Q: The target is a MarR family transcriptional regulator from Anaerocolumna.

Target sequence: MEKNITHEFIMVMNKLRKLTHKHHSKDMVHQGEFMMLGAIHGCMEENRANQKNDPGVKVSELSDKIHSTKPATSKMLNALEEKGYIERISDKKDRRVVYIRLSAAGEKIIKESLHRMHIFAECTIKRMGEEDAKDFIRLLNKFYDAVYEEMKDMKRDKEDCEKE

Starting minibinder: SKKKKRRKLFDILYDFLEKMKKKNSISIAFEAYARIRAVSGDDDDDEEVEFAYFLTFLFGLIANQ

Modelled complex:
């Protein structure tokens, strides 16, 4: 009986995973490229919140955030630049410093995709009904906390083993 | 190796969850996706990579509130 609940959970999670896998965006960028645009967007928002005057985000900052090499990061940025979704801006005082920012087209891609995601989520929530939707959101947050605490324990146990 | 890849994916997911707990922003989900892509490349066959994307998507929806 107890193993049936865990099995049912795994089955439902796989069902949702396969559903989202099949409905990837038909935008003019690959999913990974879309997520890079979002990461650039987020960095630009952070710079504005911190009142930085930089014309964009440094390539080194993006590389550090995604824990990737500068060459690998630059390769993806090249593809986005070729599509017209980002701009590279050289620092006038040190040409080795390159800033990345979203172009107007890149901004539009992000805003339109987020809008479509919001509409899809809103329509999906309406199909569930308001009462069930509120319960689902509460339980999803509870699930998030459970996953976070479990992974936190796994990380602590891993660090303890390494000290031995 | 697959063991190194699993460790990187775990670290990415843990970092994502930790950041989301402190700051509820969709940009954190975008960062996590980019990091998963950097580890996986274009390889869609790996179930662990697909599951990492799914968890990031699922919990990113919470941030989009």
């Amino acid at each position: 009986m107890e193993k049936n609940i865990t099995h049912e959970f795994i089955m439902v999670m796989n069902k949702l995973r396969k559903l989202t896998h099949k409905h990837h965006s038909k935008d003019m960028v690959h999913q990974g490229e879309f997520m890079m645009l979002g990461a650039i967007h987020g960095c630009m928002e952070e710079n504005r919140a911190n009142q930085k005057n930089d014309p964009g985000v440094k390539v080194s900052e993006l590389s550090d955030k995604i824990h990737s090499t500068k060459p690998a990061t630059s390769k993806m940025l090249n593809a986005l630049e070729e599509k017209g979704y980002i701009e590279r801006i050289s620092d006038k005082k040190d040409r080795r410093v390159v800033y990345i920012r979203l172009s107007a087209a890149g901004e539009k891609i992000i805003k339109e995709s987020l809008h479509r995601m919001h509409i899809f989520a809103e329509c999906t929530i309406k199909r569930m009904g308001e009462e069930d939707a509120k319960d689902f959101i509460r339980l999803l947050n509870k699930f998030y906390d459970a996953v976070y605490e479990e992974m936190k324990d796994m990380k602590r146990d891993k660090e303890d083993c390494e000290k031995e | 190796s697959k063991k190194k890849k699993r460790r990187k994916l775990f670290d990415i997911l843990y970092d994502f969850l930790e950041k989301m707990k402190k700051k509820n922003s969709i940009s954190i989900a975008f960062e996590a996706y980019a990091r998963i892509r950097a580890v996986s490349g274009d390889d869609d066959d790996d179930e662990e990579v697909e599951f990492a994307y799914f968890l990031t998507f699922l919990f990113g929806l919470i941030a989009n509130q």

A: All structures and binding effects discussed here are computed predictions, not experimental measurements.

Q: What does F51W do in the binder's third helix?

A: It is predicted to improve binding. The phenylalanine only grazes target R17, whereas tryptophan lies against target M13, N14 and R17. The larger ring probably covers surface that the smaller one cannot reach. Elsewhere, binder E47 forms a salt bridge with target R17, and binder E18 and Y53 meet target Y148 and M35, respectively. This design becomes the parent.

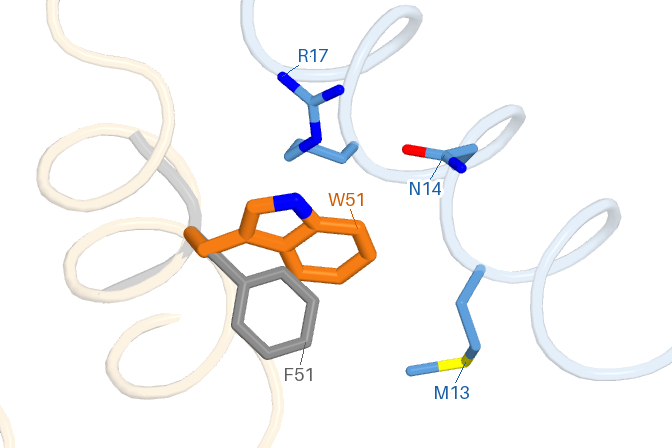
Binder F51W beside target M13, N14 and R17, with the old side chain in gray, the new one in orange and target residues in blue. The close-ups each come from a single predicted structure, whose polar contacts are dashed; some don't hold up in repeat predictions, and the text doesn't count them.

Q: And R7E, in the first helix?

A: The modelled interface is essentially unchanged. Arginine sits near the like charge of target K158, and glutamate turns that pairing into a salt bridge. Exposed salt bridges often add little because water competes for both partners, which may apply here. The parent stays.

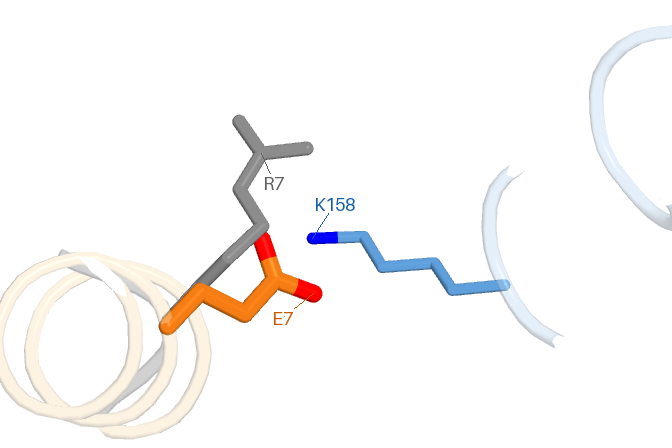
Binder R7E with target K158.

Q: How does a design with D42E in a loop and Y53Q in the third helix fare?

A: It is expected to be a weaker binder. Position 42 has no lasting contact with the target in either form, while glutamine at 53 gives up the tyrosine's contact with target M35. Binder Y33 gains a hydrogen bond to target Q31, but binder E18 and S27 lose contacts. Removing an aromatic ring from the methionine may contribute, although the two substitutions cannot be separated. Neither is kept.

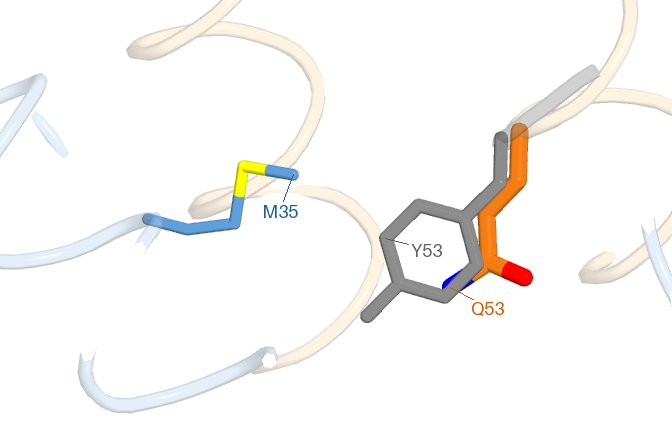
Binder Y53Q with target M35.

Q: What about R35Y in the second helix together with F59E in the third?

A: The modelled interface deteriorates sharply, and the binder can no longer be placed reliably. In the parent, R35 rests against target I66 and H67 and hydrogen-bonds to the histidine, while F59 sits against target F143, Y144 and V147. A charge on that hydrophobic patch is a plausible cause, but either substitution could be responsible. Both are dropped.

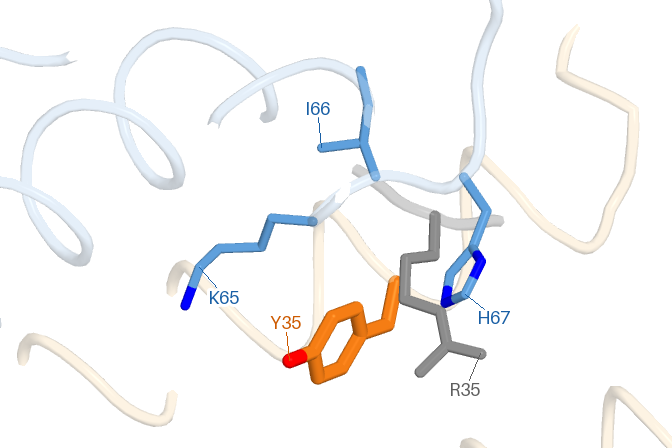
Binder R35Y with target K65, I66 and H67.

Q: What follows from E18Q in the first helix with K23E in a loop?

A: Predicted binding stays about the same. Glutamate 18 lies against target Y148, and glutamine only brushes target Y144 and Y148. Position 23 makes no persistent contact with either charge. Both appear peripheral, and the parent is retained.

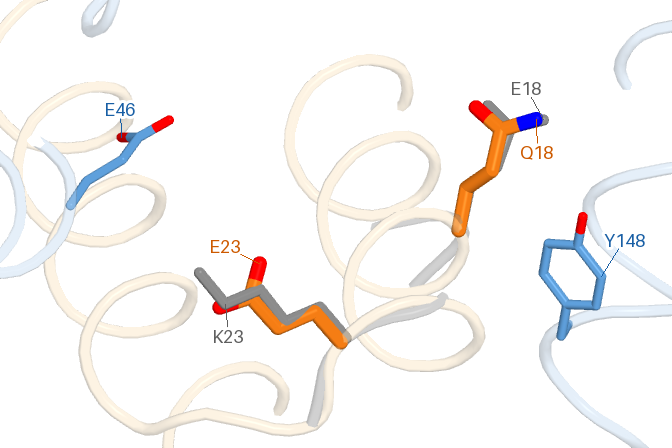
Binder E18Q and K23E with target E46 and Y148.

Q: Does the loop substitution D44E matter?

A: It makes no appreciable predicted difference. Aspartate has no stable contact with the target, and the longer glutamate just skims target H21, apparently too lightly to matter. It is not adopted.

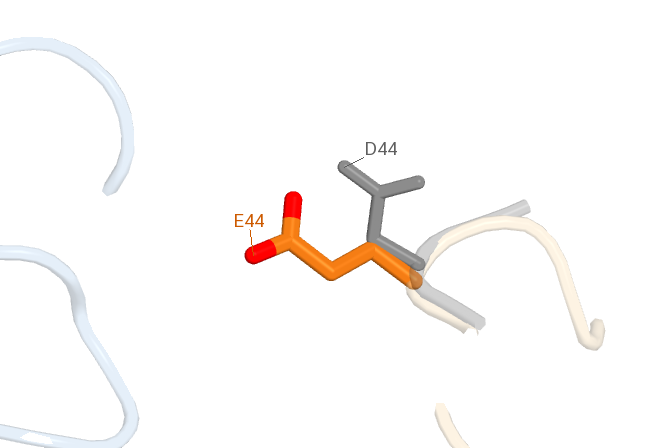
Binder D44E, with no target residue close enough to be drawn.

Q: What happens with F59D alone?

A: It is predicted to impair binding severely. Aspartate remains against target Y144, with a backbone hydrogen bond, but loses target F143 and V147. Binder M20 also loses its contact with that tyrosine, and binder K21 its backbone hydrogen bond to it. A short, charged side chain probably leaves the hydrophobic patch uncovered and pays a price for shedding water. This suggests that F59E could have been enough to disrupt the earlier design. The parent keeps F59.

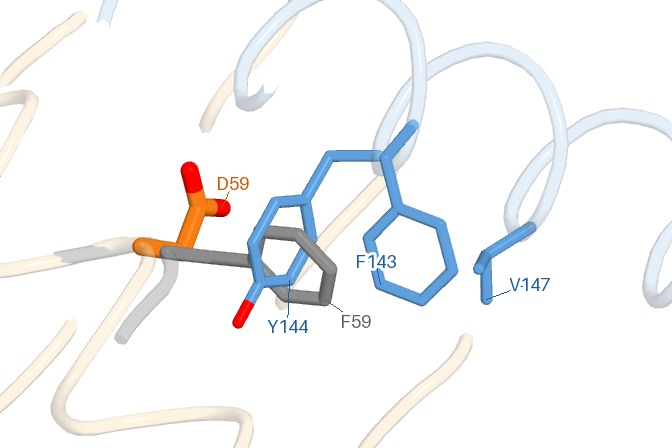
Binder F59D with target F143, Y144 and V147.

Q: How about K23P in the loop with I62V in the third helix?

A: The modelled interface neither improves nor deteriorates. Like lysine, proline at 23 has no regular partner on the target. Valine at 62 keeps target L140 and N141 but no longer reaches Y144, and binder K21 loses its backbone hydrogen bond to that tyrosine. A smaller hydrophobic residue seems tolerable here, but neither substitution is carried forward.

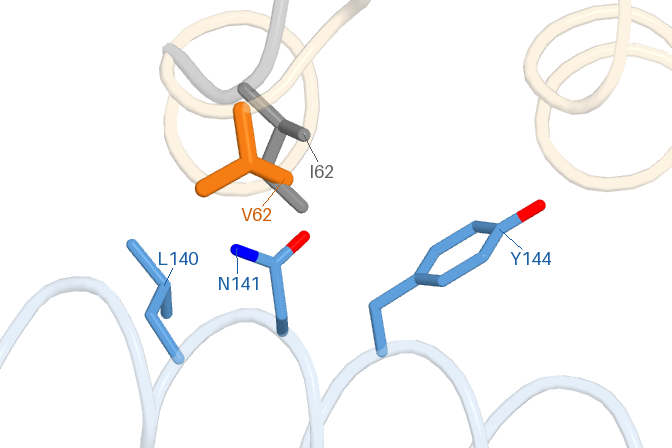
Binder I62V with target L140, N141 and Y144.

Q: What is the effect of F54N and F59W, both in the third helix?

A: This design is expected to be a much weaker binder. Asparagine at 54 retains target M13 and R17 but loses L16. Tryptophan at 59 touches only target Y144, giving up F143 and V147, and neighbouring binder W51 loses target N14. Asparagine may be too small and polar for its site and tryptophan too bulky for its own, though their shares of the loss are unknown. Both are discarded.

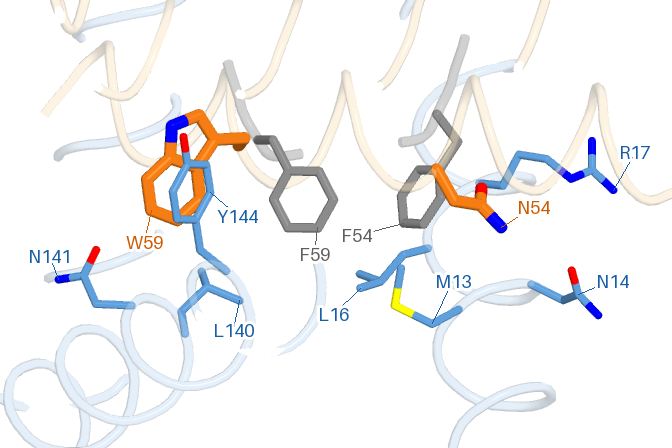
Binder F54N and F59W with target M13, N14, L16, R17, L140, N141 and Y144.

Q: And R37Y in the second helix with I62L in the third?

A: The modelled interface improves. Arginine at 37 touches only target G32, while tyrosine also reaches target H30 and M76. Leucine at 62 keeps target L140 and Y144 and lets go of N141. The ring may suit the histidine and methionine surfaces, and leucine is favorable in helices, but neither substitution is tested alone. Both go into the new parent.

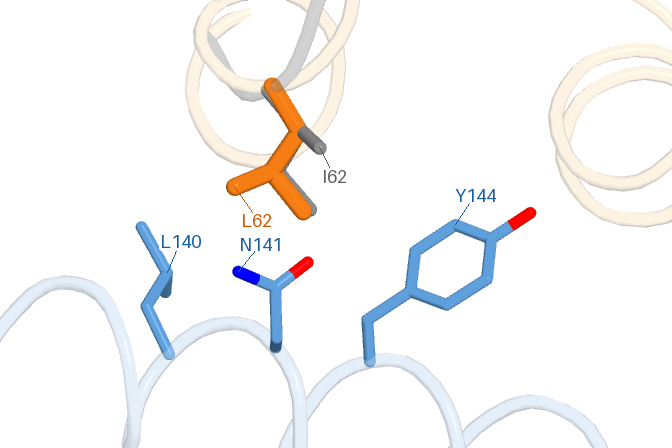
Binder I62L with target L140, N141 and Y144.

Q: What does K21W do in the first helix?

A: It is predicted to impair binding. Lysine lies along target Y144 and Y148 and forms a salt bridge with target D145. Tryptophan preserves only the backbone hydrogen bond to Y144. Lysine's flexible carbon chain and charged tip seem to match this mixed surface better than a rigid ring does, so K21 stays.

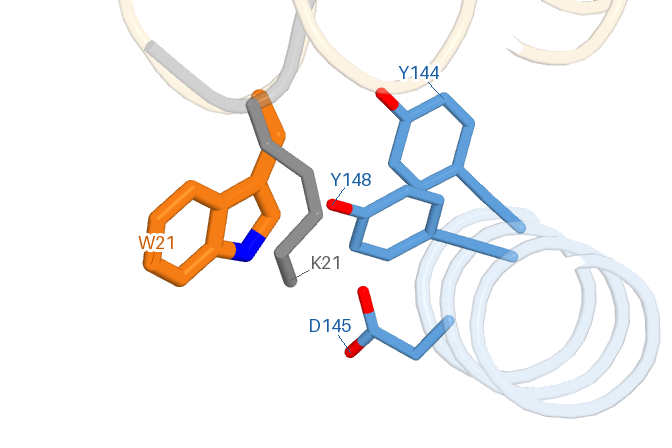
Binder K21W with target Y144, D145 and Y148.

Q: How does D44E behave in this parent?

A: Binding is again predicted to be about the same. Neither acid holds a contact with the target. Binder Y53 loses target M35 without evident cost, so that contact alone may not explain the earlier result with Y53Q. The parent is unchanged.

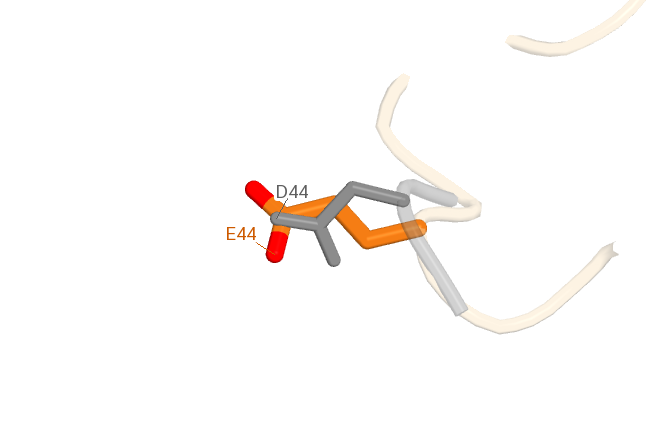
Binder D44E, shown without target residues because none is near enough.

Q: What comes of F10V in the first helix?

A: A weaker binder is expected. Phenylalanine spans target M151, M154 and K155, whereas valine makes only glancing contact with M151. Both are hydrophobic, so the loss probably reflects reach, though valine also suits helices less well. F10 is retained.

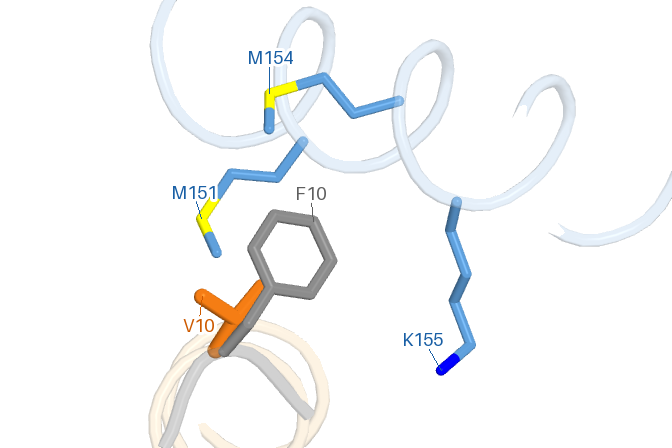
Binder F10V with target M151, M154 and K155.

Q: What about Y14F in the first helix with A34V in the second?

A: The modelled interface holds level. Phenylalanine keeps the tyrosine's contacts with target Y148, M151, K152 and K155, suggesting that the hydroxyl is dispensable. Valine at 34 adds target M35 and M36 to alanine's contact with target I66, and binder K23 gains a salt bridge with target E46. These additions bring no clear benefit, and the parent stands.

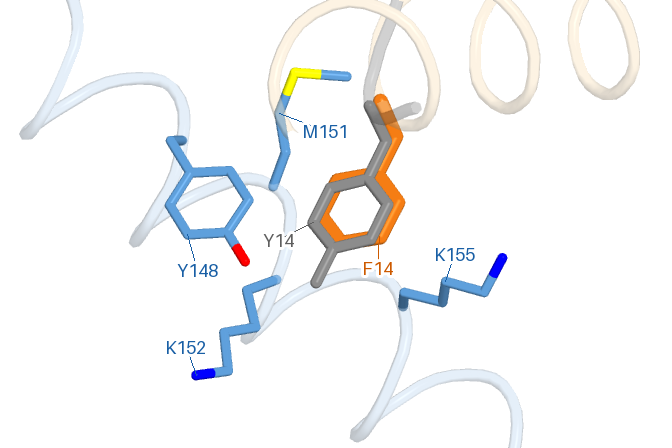
Binder Y14F with target Y148, M151, K152 and K155.

Q: And if A34V is paired with E50Q in the third helix?

A: Little change in binding is predicted. Valine makes the same extra contacts as before. Glutamine at 50 replaces the salt bridge to target R17 with a hydrogen bond and stays against target H21, so a neutral polar partner may be enough for the arginine. Neither substitution is kept.

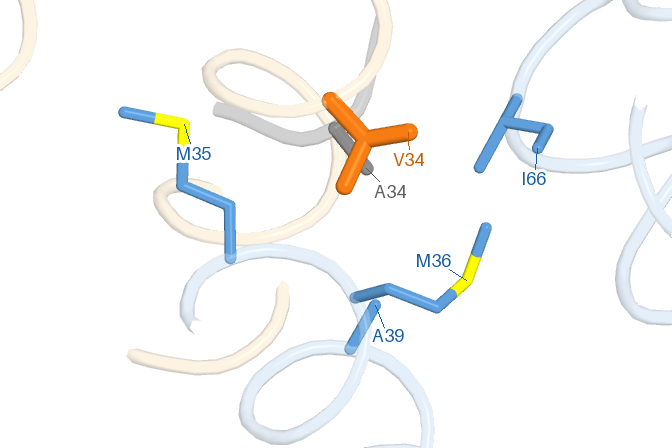
Binder A34V with target M35, M36, A39 and I66.

Q: How do E31D in the second helix and E50K in the third fare?

A: The modelled interface deteriorates. Aspartate at 31 stays against target K65 and gains a salt bridge with it. Lysine at 50 loses both the salt bridge to target R17 and the contact with target H21, scarcely meeting the arginine. Repulsion between these positive charges is a plausible cause, though E31D may contribute. Both are dropped.

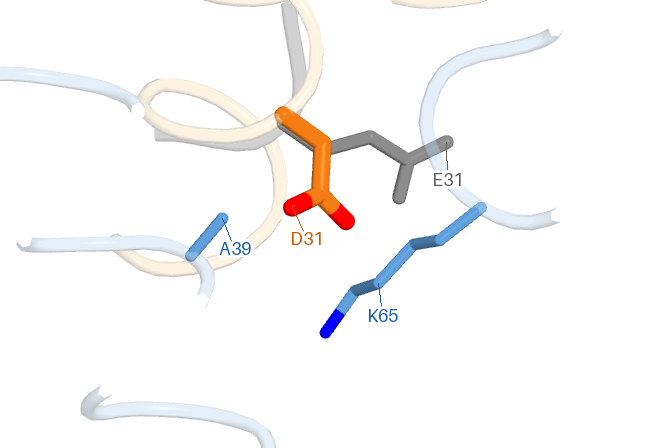
Binder E31D with target A39 and K65.

Q: Which design is best overall?

A: The one carrying F51W, R37Y and I62L. It is expected to be a much stronger binder than the starting design, and its interface is predicted with confidence.

Final sequence: SKKKKRRKLFDILYDFLEKMKKKNSISIAFEAYARIYAVSGDDDDDEEVEWAYFLTFLFGLLANQ

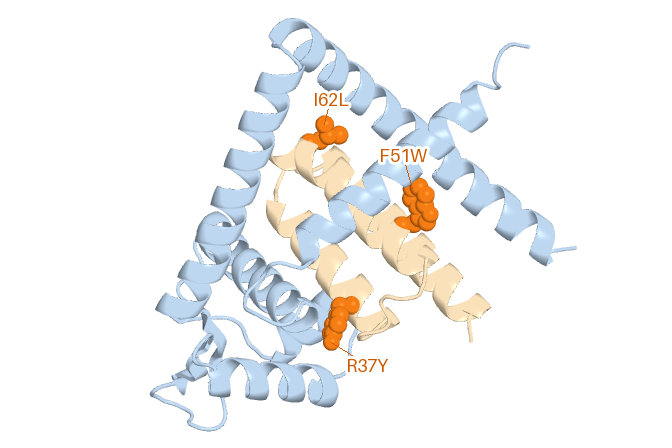
The final complex, with the target in pale blue, the binder in pale orange and the side chains that differ from the start as orange spheres.

Q: What does this target want from a binder?

A: The predictions favor aromatic side chains sized to their sites. The clearest cases are binder F59 against target F143, Y144 and V147, binder F10 across target M151, M154 and K155, and binder W51 over target M13, N14 and R17. They also favor Y37 and L62 as a pair, and more tentatively support keeping F54 and an aromatic ring at 14.

Among the binder's polar positions, they favor lysine at 21, beside target Y144, D145 and Y148, and glutamate or glutamine at 50, facing target R17. Binder positions 7, 18, 23 and 44 appear tolerant of the substitutions tried, and a new salt bridge alone does not ensure a predicted gain.

Above all, the predictions argue against an acid at binder position 59, and also against a small residue at 10 or tryptophan at 21. Asparagine at 54, tryptophan at 59 and lysine at 50 are suspect too, though each appears only alongside another substitution.